# Fitting a nanobody to a baculovirus 20.8 kDa protein

A surface that mixes hydrophobic, polar and charged groups sets a binder a chemical problem: covering the greasy parts also strips water from their polar neighbours, which then need new partners. Here that surface belongs to the uncharacterized 20.8 kDa protein in the FGF-VUBI intergenic region of Autographa californica nuclear polyhedrosis virus, and the binder is a 122-residue nanobody.

Target sequence: MWTLQQPDLYAYAVHDGAKRTKIAAFDLDGTLISSKTRSKFPKNPDDWQLLPCAHKLKRLYELGYDLVVFTNQAHLGSGKIKASDLLYKLENIKKATGVPISFYVSPNKDEHRKPDTGMWREMAKQFTHIDKEQSFYVGDAAGRINLTTGQKDFSDSDRVFAKNLSLQFYTPEQFIQLDLDL

Starting nanobody: DVQLVESGGGLVQAGGSLRLSCAASGFTFSRYAMYWGRQAPGKGREWVSGIGRPRIFKAYASSVKGRFTISRDNAKNTLYLQMNNLKPEDTALYYCARVAPGLWDPRDVDYWGQGTQVTVSS

The two are predicted to dock like this:
């Protein structure tokens, strides 16, 4: 069930009745999903596919992590997409992952938008204690420049978000290369 | 006064095993990702293995995967490398390294140890 906190924050907090202390947190676009049509701004709420990072979510859940997504969605705030279409998309993504996963969505340029930490603070209200040393954040907006092509990350908002929270940060490429619990 | 002190190197026959240790001091060990690297005679530095701040996250160079195991004991501030089925091409100076806080990239190492020599005879 989605909890709407005014137009400034949309939250879907899934809790399976067991309290945990470790958070595995992820960005959405470019991290857990991409467009099937390779669109930068997919129009169709069914235009998404899971990326390799998403295949590790079940194992993380089994290892005692609560799974959380933090996503900036400016098109929602501007009205270019409908909330109902976004929530439909996120619900289907959750079903496709097959694990309990919570979503926090920032539609506006306020304290909820990464790299500001408002979405984390709202998520943290669901917990009595979070072990930040065992928690981490994965995101593709790391401020990288590909020296061969000159391509830049869209921003550094994911890396700075993790820094502001004192969390271990991984890019999706780094995270994919990690072996879990060997 | 960050210190990383490696030990456990030596001479070993091909097919043998060694366990390297890296004693860490001067910082909160559990808050850092840690690496093992090596440098063979006449070659550049090679990244060998890394272990994350959540210690369940491990990575290996393709040349050692399946033969080497990285681990850490945060209570003892010690990083380990178990090396099995050693080959002459594993001969190198092995050193541990600390990654800058919150990062995971070989280019973000901020301290290296002095190293311990491993020599694998045929």
């Amino acid at each position: 069930m989605w909890t709407l906190q005014q137009p400034d924050l949309y939250a879907y907090a899934v809790h399976d009745g067991a309290k945990r202390t470790k958070i595995a947190a992820f960005d959405l676009d470019g991290t857990l999903i991409s467009s099937k049509t390779r669109s930068k701004f997919p129009k169709n709420p069914d235009d998404w596919q899971l990326l390799p990072c998403a295949h590790k979510l079940k194992r993380l859940y089994e290892l005692g992590y609560d799974l959380v997504v933090f996503t900036n969605q400016a098109h929602l705030g501007s009205g270019k997409i409908k909330a109902s279409d976004l929530l439909y998309k996120l619900e289907n993504i959750k079903k496709a992952t097959g694990v309990p996963i919570s979503f926090y969505v920032s539609p506006n340029k306020d304290e909820h938008r990464k790299p500001d930490t408002g979405m984390w603070r709202e998520m943290a209200k669901q917990f009595t204690h979070i072990d930040k040393e065992q928690s981490f954040y994965v995101g593709d907006a790391a401020g990288r420049i590909n020296l061969t092509t000159g391509q830049k990350d869209f921003s550094d908002s994911d890396r700075v978000f993790a820094k502001n929270l004192s969390l271990q940060f991984y890019t999706p490429e780094q995270f994919i290369q990690l072996d879990l619990d060997l | 006064d960050v210190q990383l002190v490696e030990s456990g190197g030596g001479l070993v026959q091909a097919g043998g095993s060694l366990r390297l240790s890296c004693a860490a001091s001067g910082f909160t060990f559990s808050r850092y990702a840690m690496y093992w690297g090596r440098q063979a005679p006449g070659k550049g530095r090679e990244w060998v293995s890394g272990i994350g701040r959540p210690r369940i996250f491990k990575a290996y160079a393709s040349s050692v995967k399946g033969r080497f195991t990285i681990s850490r004991d945060n209570a003892k501030n010690t990083l380990y490398l178990q090396m099995n089925n050693l080959k002459p091409e594993d001969t190198a100076l092995y050193y541990c390294a600390r990654v800058a806080p919150g990062l995971w990239d070989p280019r973000d190492v901020d301290y290296w140890g002095q190293g311990t020599q491993v020599t694998v005879s045929s």

All structures and outcomes are computed, and none has been confirmed by experiment. Numbering runs sequentially along each chain, without an antibody scheme. The starting design has no reliably predicted position on the target, so its contacts cannot be assigned.

1. Arg53Tyr replaces a flexible cation in the binder's CDR2 with a neutral aromatic ring. Against the starting design, it is predicted to leave the nanobody probably a poorer binder. The variant has no dependable pose either, so there are no contacts to explain the result.

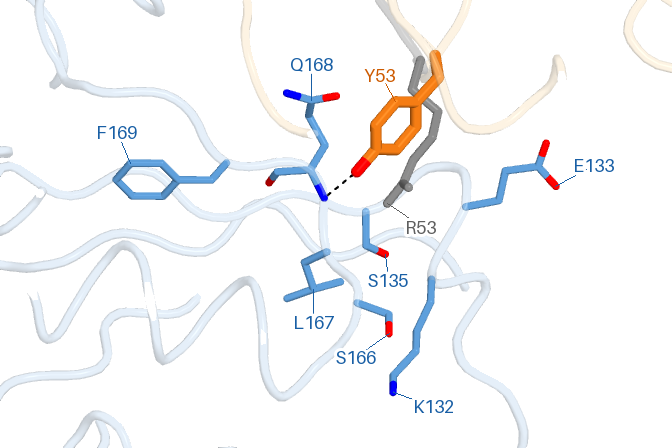
Arg53Tyr, with the old side chain gray, the new one orange and target residues blue, including Glu133, Ser166 and Gln168. These views use one predicted model apiece and draw its polar contacts as dashes; the text follows the consensus of the predictions, so the two can differ.

2. Consider Arg53His/Lys58Tyr, which puts rings in place of two long, basic CDR2 side chains. Relative to the start, predicted affinity is probably lowered. Placement on the target remains uncertain, and the effects of the two substitutions cannot be separated.

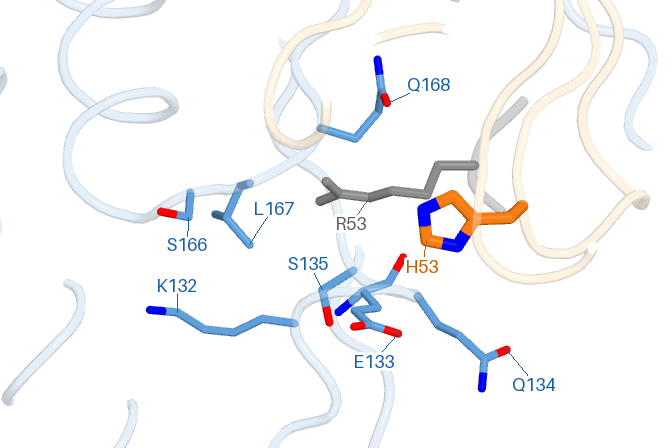
Arg53His, shown with target residues including Glu133, Gln134, Ser166 and Gln168.

3. Arg53Thr tries a short, branched, polar side chain at the same CDR2 position. The computed verdict on binding is probably unfavorable, and the start remains the best design so far. Again there is no trustworthy interface from which to read a cause.

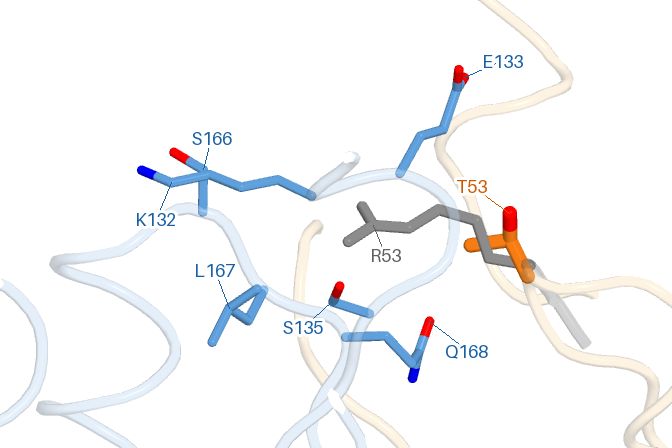
Arg53Thr, with Lys132, Ser135 and Gln168 among the target residues drawn.

4. Arg53Lys/Phe57Leu keeps the charge at one CDR2 position and trades an aromatic ring for a smaller aliphatic group at another. Predicted binding is far better than that of the start, and both substitutions are carried forward. A well-defined interface now appears. The backbone of binder Lys53 hydrogen-bonds to target Gln134 and Gln168, while its side chain lies against Gln168 and bonds to the backbone of Ser166. Binder Leu57 settles against target Phe136, Tyr170 and Leu178. Leucine may fit this hydrophobic patch more easily than phenylalanine, but this variant cannot assign credit to either substitution.

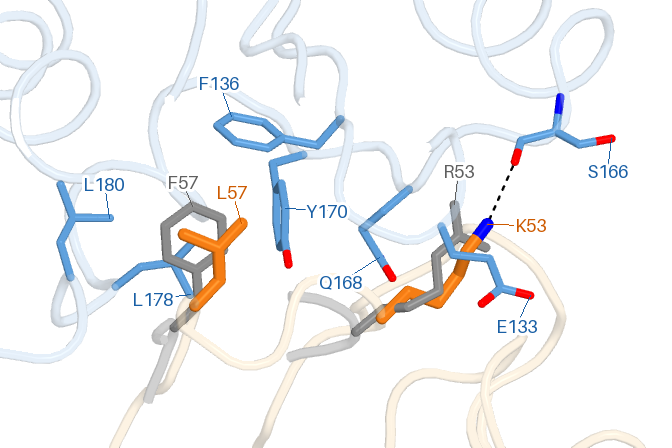
Arg53Lys/Phe57Leu, with target residues including Phe136, Ser166, Gln168, Tyr170 and Leu178.

5. Pro54Ser/Gly102Met alters two binder loops. Pro54 in CDR2 rests on target Gln134, Phe136 and Gln168, and Gly102 in CDR3 shares a main-chain hydrogen bond with target Phe169. Modelled binding is greatly reduced from the best design so far, and the defined pose is lost. Serine gives up proline's rigid ring and methionine adds bulk where the backbones meet, so either could be responsible.

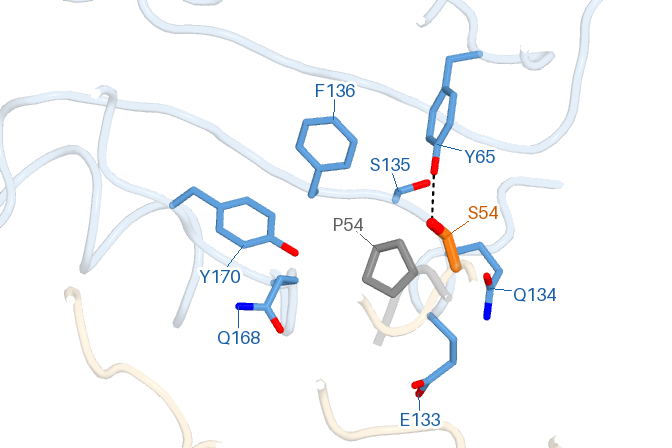
Pro54Ser, with target residues including Gln134, Phe136 and Gln168.

6. Pro54Arg/Asp105Tyr replaces the same proline along with a CDR3 aspartate that only grazes target Gln174. Built into the best design so far, the pair is predicted to loosen binding sharply. No new contacts can be trusted. The proline is the likelier culprit because it has more packing to lose, although the tyrosine may contribute.

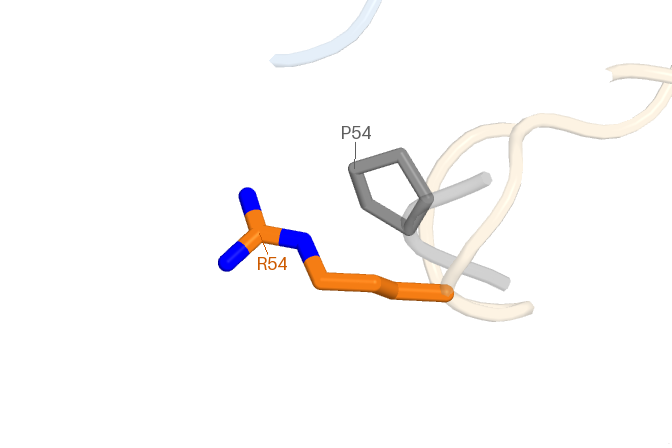
Pro54Arg, with the old binder laid onto the new pose and no target residue near enough to draw.

7. Trp104Phe shrinks a CDR3 aromatic that lies against target Tyr170, Gln174 and Leu178. It is predicted to make a better binder than the best design so far, and it is kept. Phe104 still covers Tyr170 and Leu178, and its backbone hydrogen-bonds to Gln174. Elsewhere, the binder's framework Tyr60 gains contact with target Asp179. The smaller ring may let the nanobody seat a little differently.

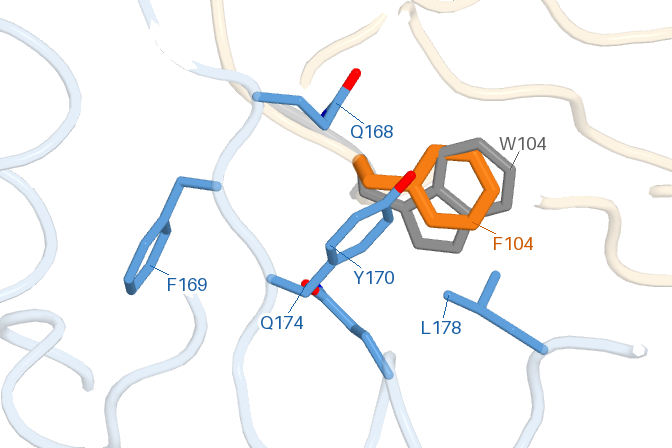
Trp104Phe, with target residues including Tyr170, Gln174 and Leu178.

8. Consider Pro54Val, which changes only the proline lying on target Gln134, Phe136 and Gln168. Relative to the best design so far, predicted affinity is much lower, and the pose becomes unreliable. Valine is hydrophobic and similar in size, so proline's particular shape or its restraint on the loop probably matters. Losing it could also account for both earlier variants at this position.

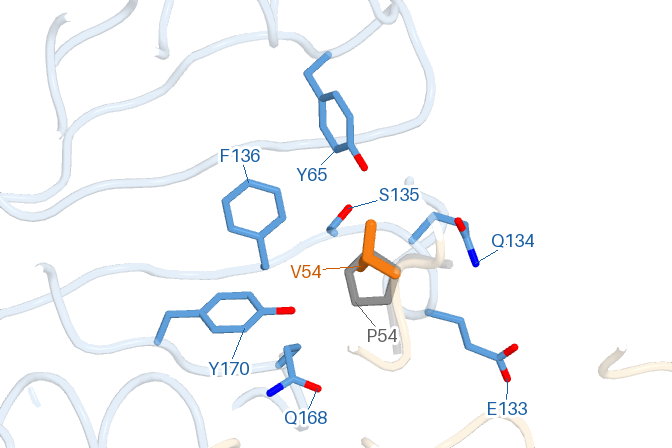
Pro54Val, with Tyr65, Gln134, Phe136 and Gln168 among the target residues drawn.

9. Arg31Phe puts an aromatic ring in CDR1, where the arginine only brushes target Glu133. The computed verdict on binding is favorable, and this becomes the best design so far. Phe31 makes equally marginal contact with Glu133, so the contacts do not explain the gain.

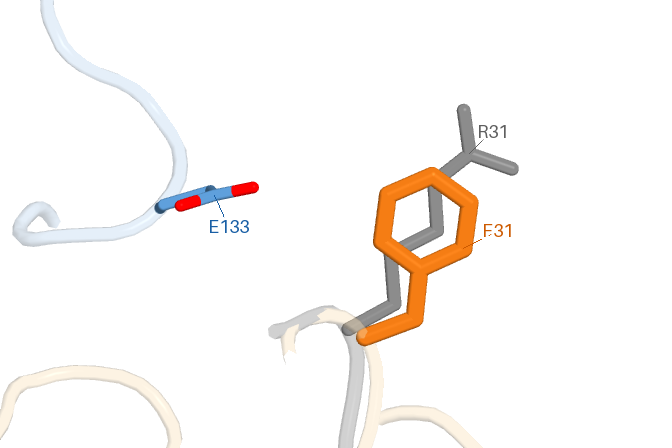
Arg31Phe, shown with target Glu133.

10. Lys53His replaces the lysine that engages target Gln134 and Gln168 and reaches the backbone of Ser166. Predicted binding is far worse than that of the best design so far, with no credible pose remaining. Histidine is shorter, stiffer and mostly uncharged, and probably cannot both lie along Gln168 and reach Ser166.

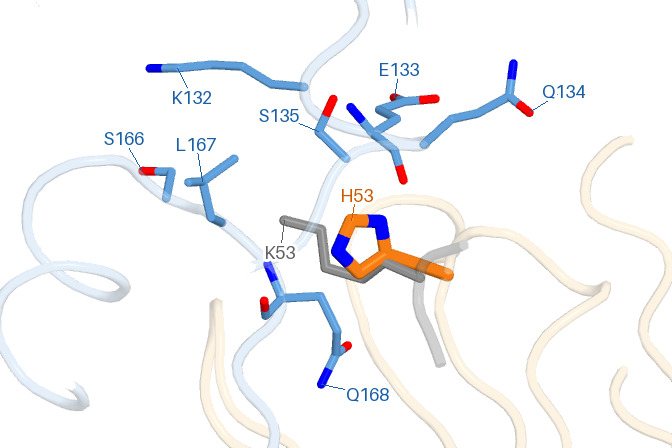
Lys53His, with target residues including Gln134, Ser166 and Gln168.

11. Lys53Arg offers the same target partners the original arginine. Modelled binding is essentially unchanged, so the best design so far keeps lysine. Arginine reproduces the lysine's contacts. Binder Ala59 also meets target Gln177 and Leu178, and binder Lys65 meets target Asp179, without evident benefit. Either long cation seems to serve, which hints that Phe57Leu drives the gain in variant 4, though the background has since changed.

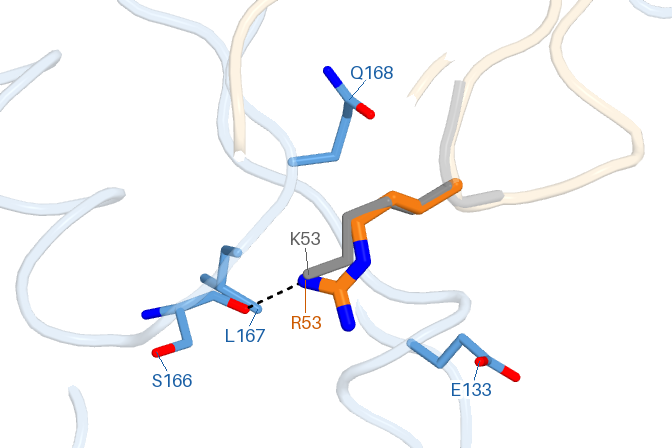
Lys53Arg, with target Glu133, Ser166, Leu167 and Gln168.

12. Gly52Tyr adds a large ring to a CDR2 glycine that sits just within reach of target Gln168 and Tyr170. Introduced into the best design so far, it is expected to weaken binding severely. The nanobody can no longer be placed with confidence. There may be no room for the ring, or the loop may need glycine's conformational freedom.

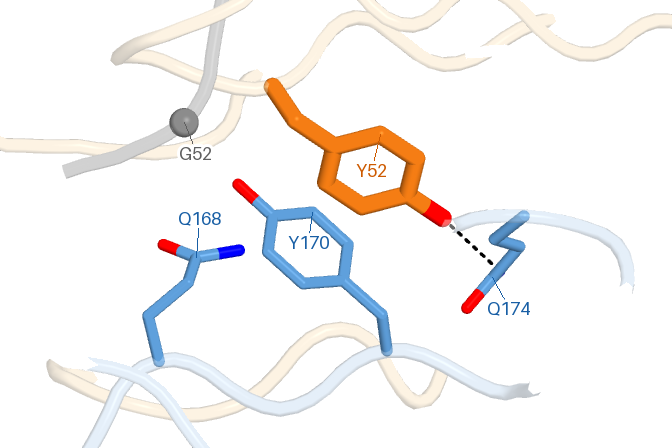
Gly52Tyr, with target Gln168, Tyr170 and Gln174.

13. Gly102Met, now alone, changes the CDR3 glycine whose backbone bonds to target Gln168 and to the main chain of Phe169. Against the best design so far, it is predicted to leave a far poorer binder, with no settled pose. A bulky side chain plausibly holds the two backbones apart, which may also happen in variant 5.

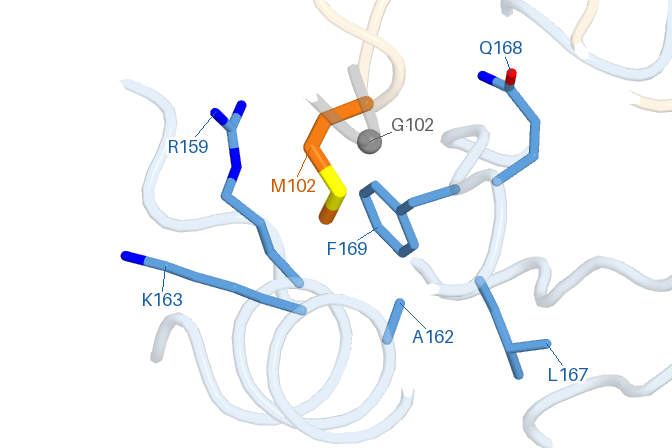
Gly102Met, with target residues including Arg159, Gln168 and Phe169.

14. Consider Phe104Trp, which restores tryptophan where phenylalanine now contacts target Tyr170, Gln174 and Leu178. Predicted affinity is about level with the best design so far, and phenylalanine stays. Tryptophan keeps the same packing and the backbone bond to Gln174. Binder Phe31 closes on target Glu133, while binder Leu103 loses target Arg159. The advantage of phenylalanine in variant 7 may therefore depend on the surrounding sequence.

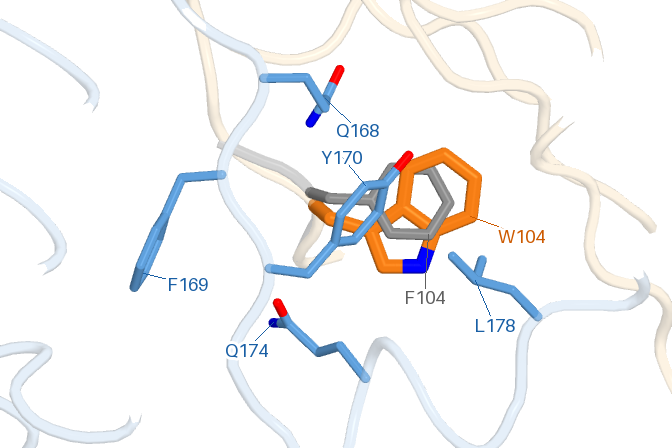
Phe104Trp, with Tyr170, Gln174 and Leu178 among the target residues drawn.

The best design overall is variant 9, carrying Arg31Phe/Arg53Lys/Phe57Leu/Trp104Phe. It is predicted to bind far better than the start, through a confidently modelled interface.

Final sequence: DVQLVESGGGLVQAGGSLRLSCAASGFTFSFYAMYWGRQAPGKGREWVSGIGKPRILKAYASSVKGRFTISRDNAKNTLYLQMNNLKPEDTALYYCARVAPGLFDPRDVDYWGQGTQVTVSS

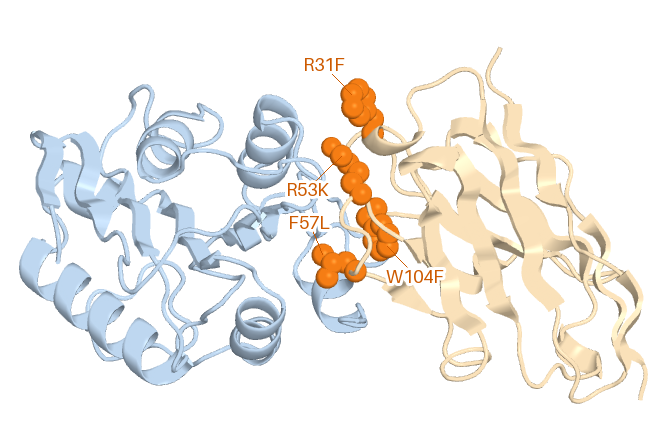
The whole final complex, with the target pale blue, the binder pale orange and side chains that differ from the start as orange spheres.

The predictions favor a binder that uses CDR2 and CDR3 to cover the target's Phe136, Tyr170 and Leu178. Leucine suits binder position 57, although it is never tested alone, and position 104 takes an aromatic, with phenylalanine at least as good as tryptophan. Binder Ile56 extends the hydrophobic contact to target Leu63 and Tyr65. Around this patch, the binder's backbone supplies most of the hydrogen bonds, reaching target Gln134, Gln168, Phe169, Gln174 and Asp179.

To hold that arrangement, the predictions favor lysine or arginine at binder position 53, proline at 54, and glycine at 52 and 102. At the rim they prefer phenylalanine to arginine at 31, for no clear structural reason. They argue against a short or ring-shaped side chain at 53, against replacing the proline, and against adding bulk at either glycine.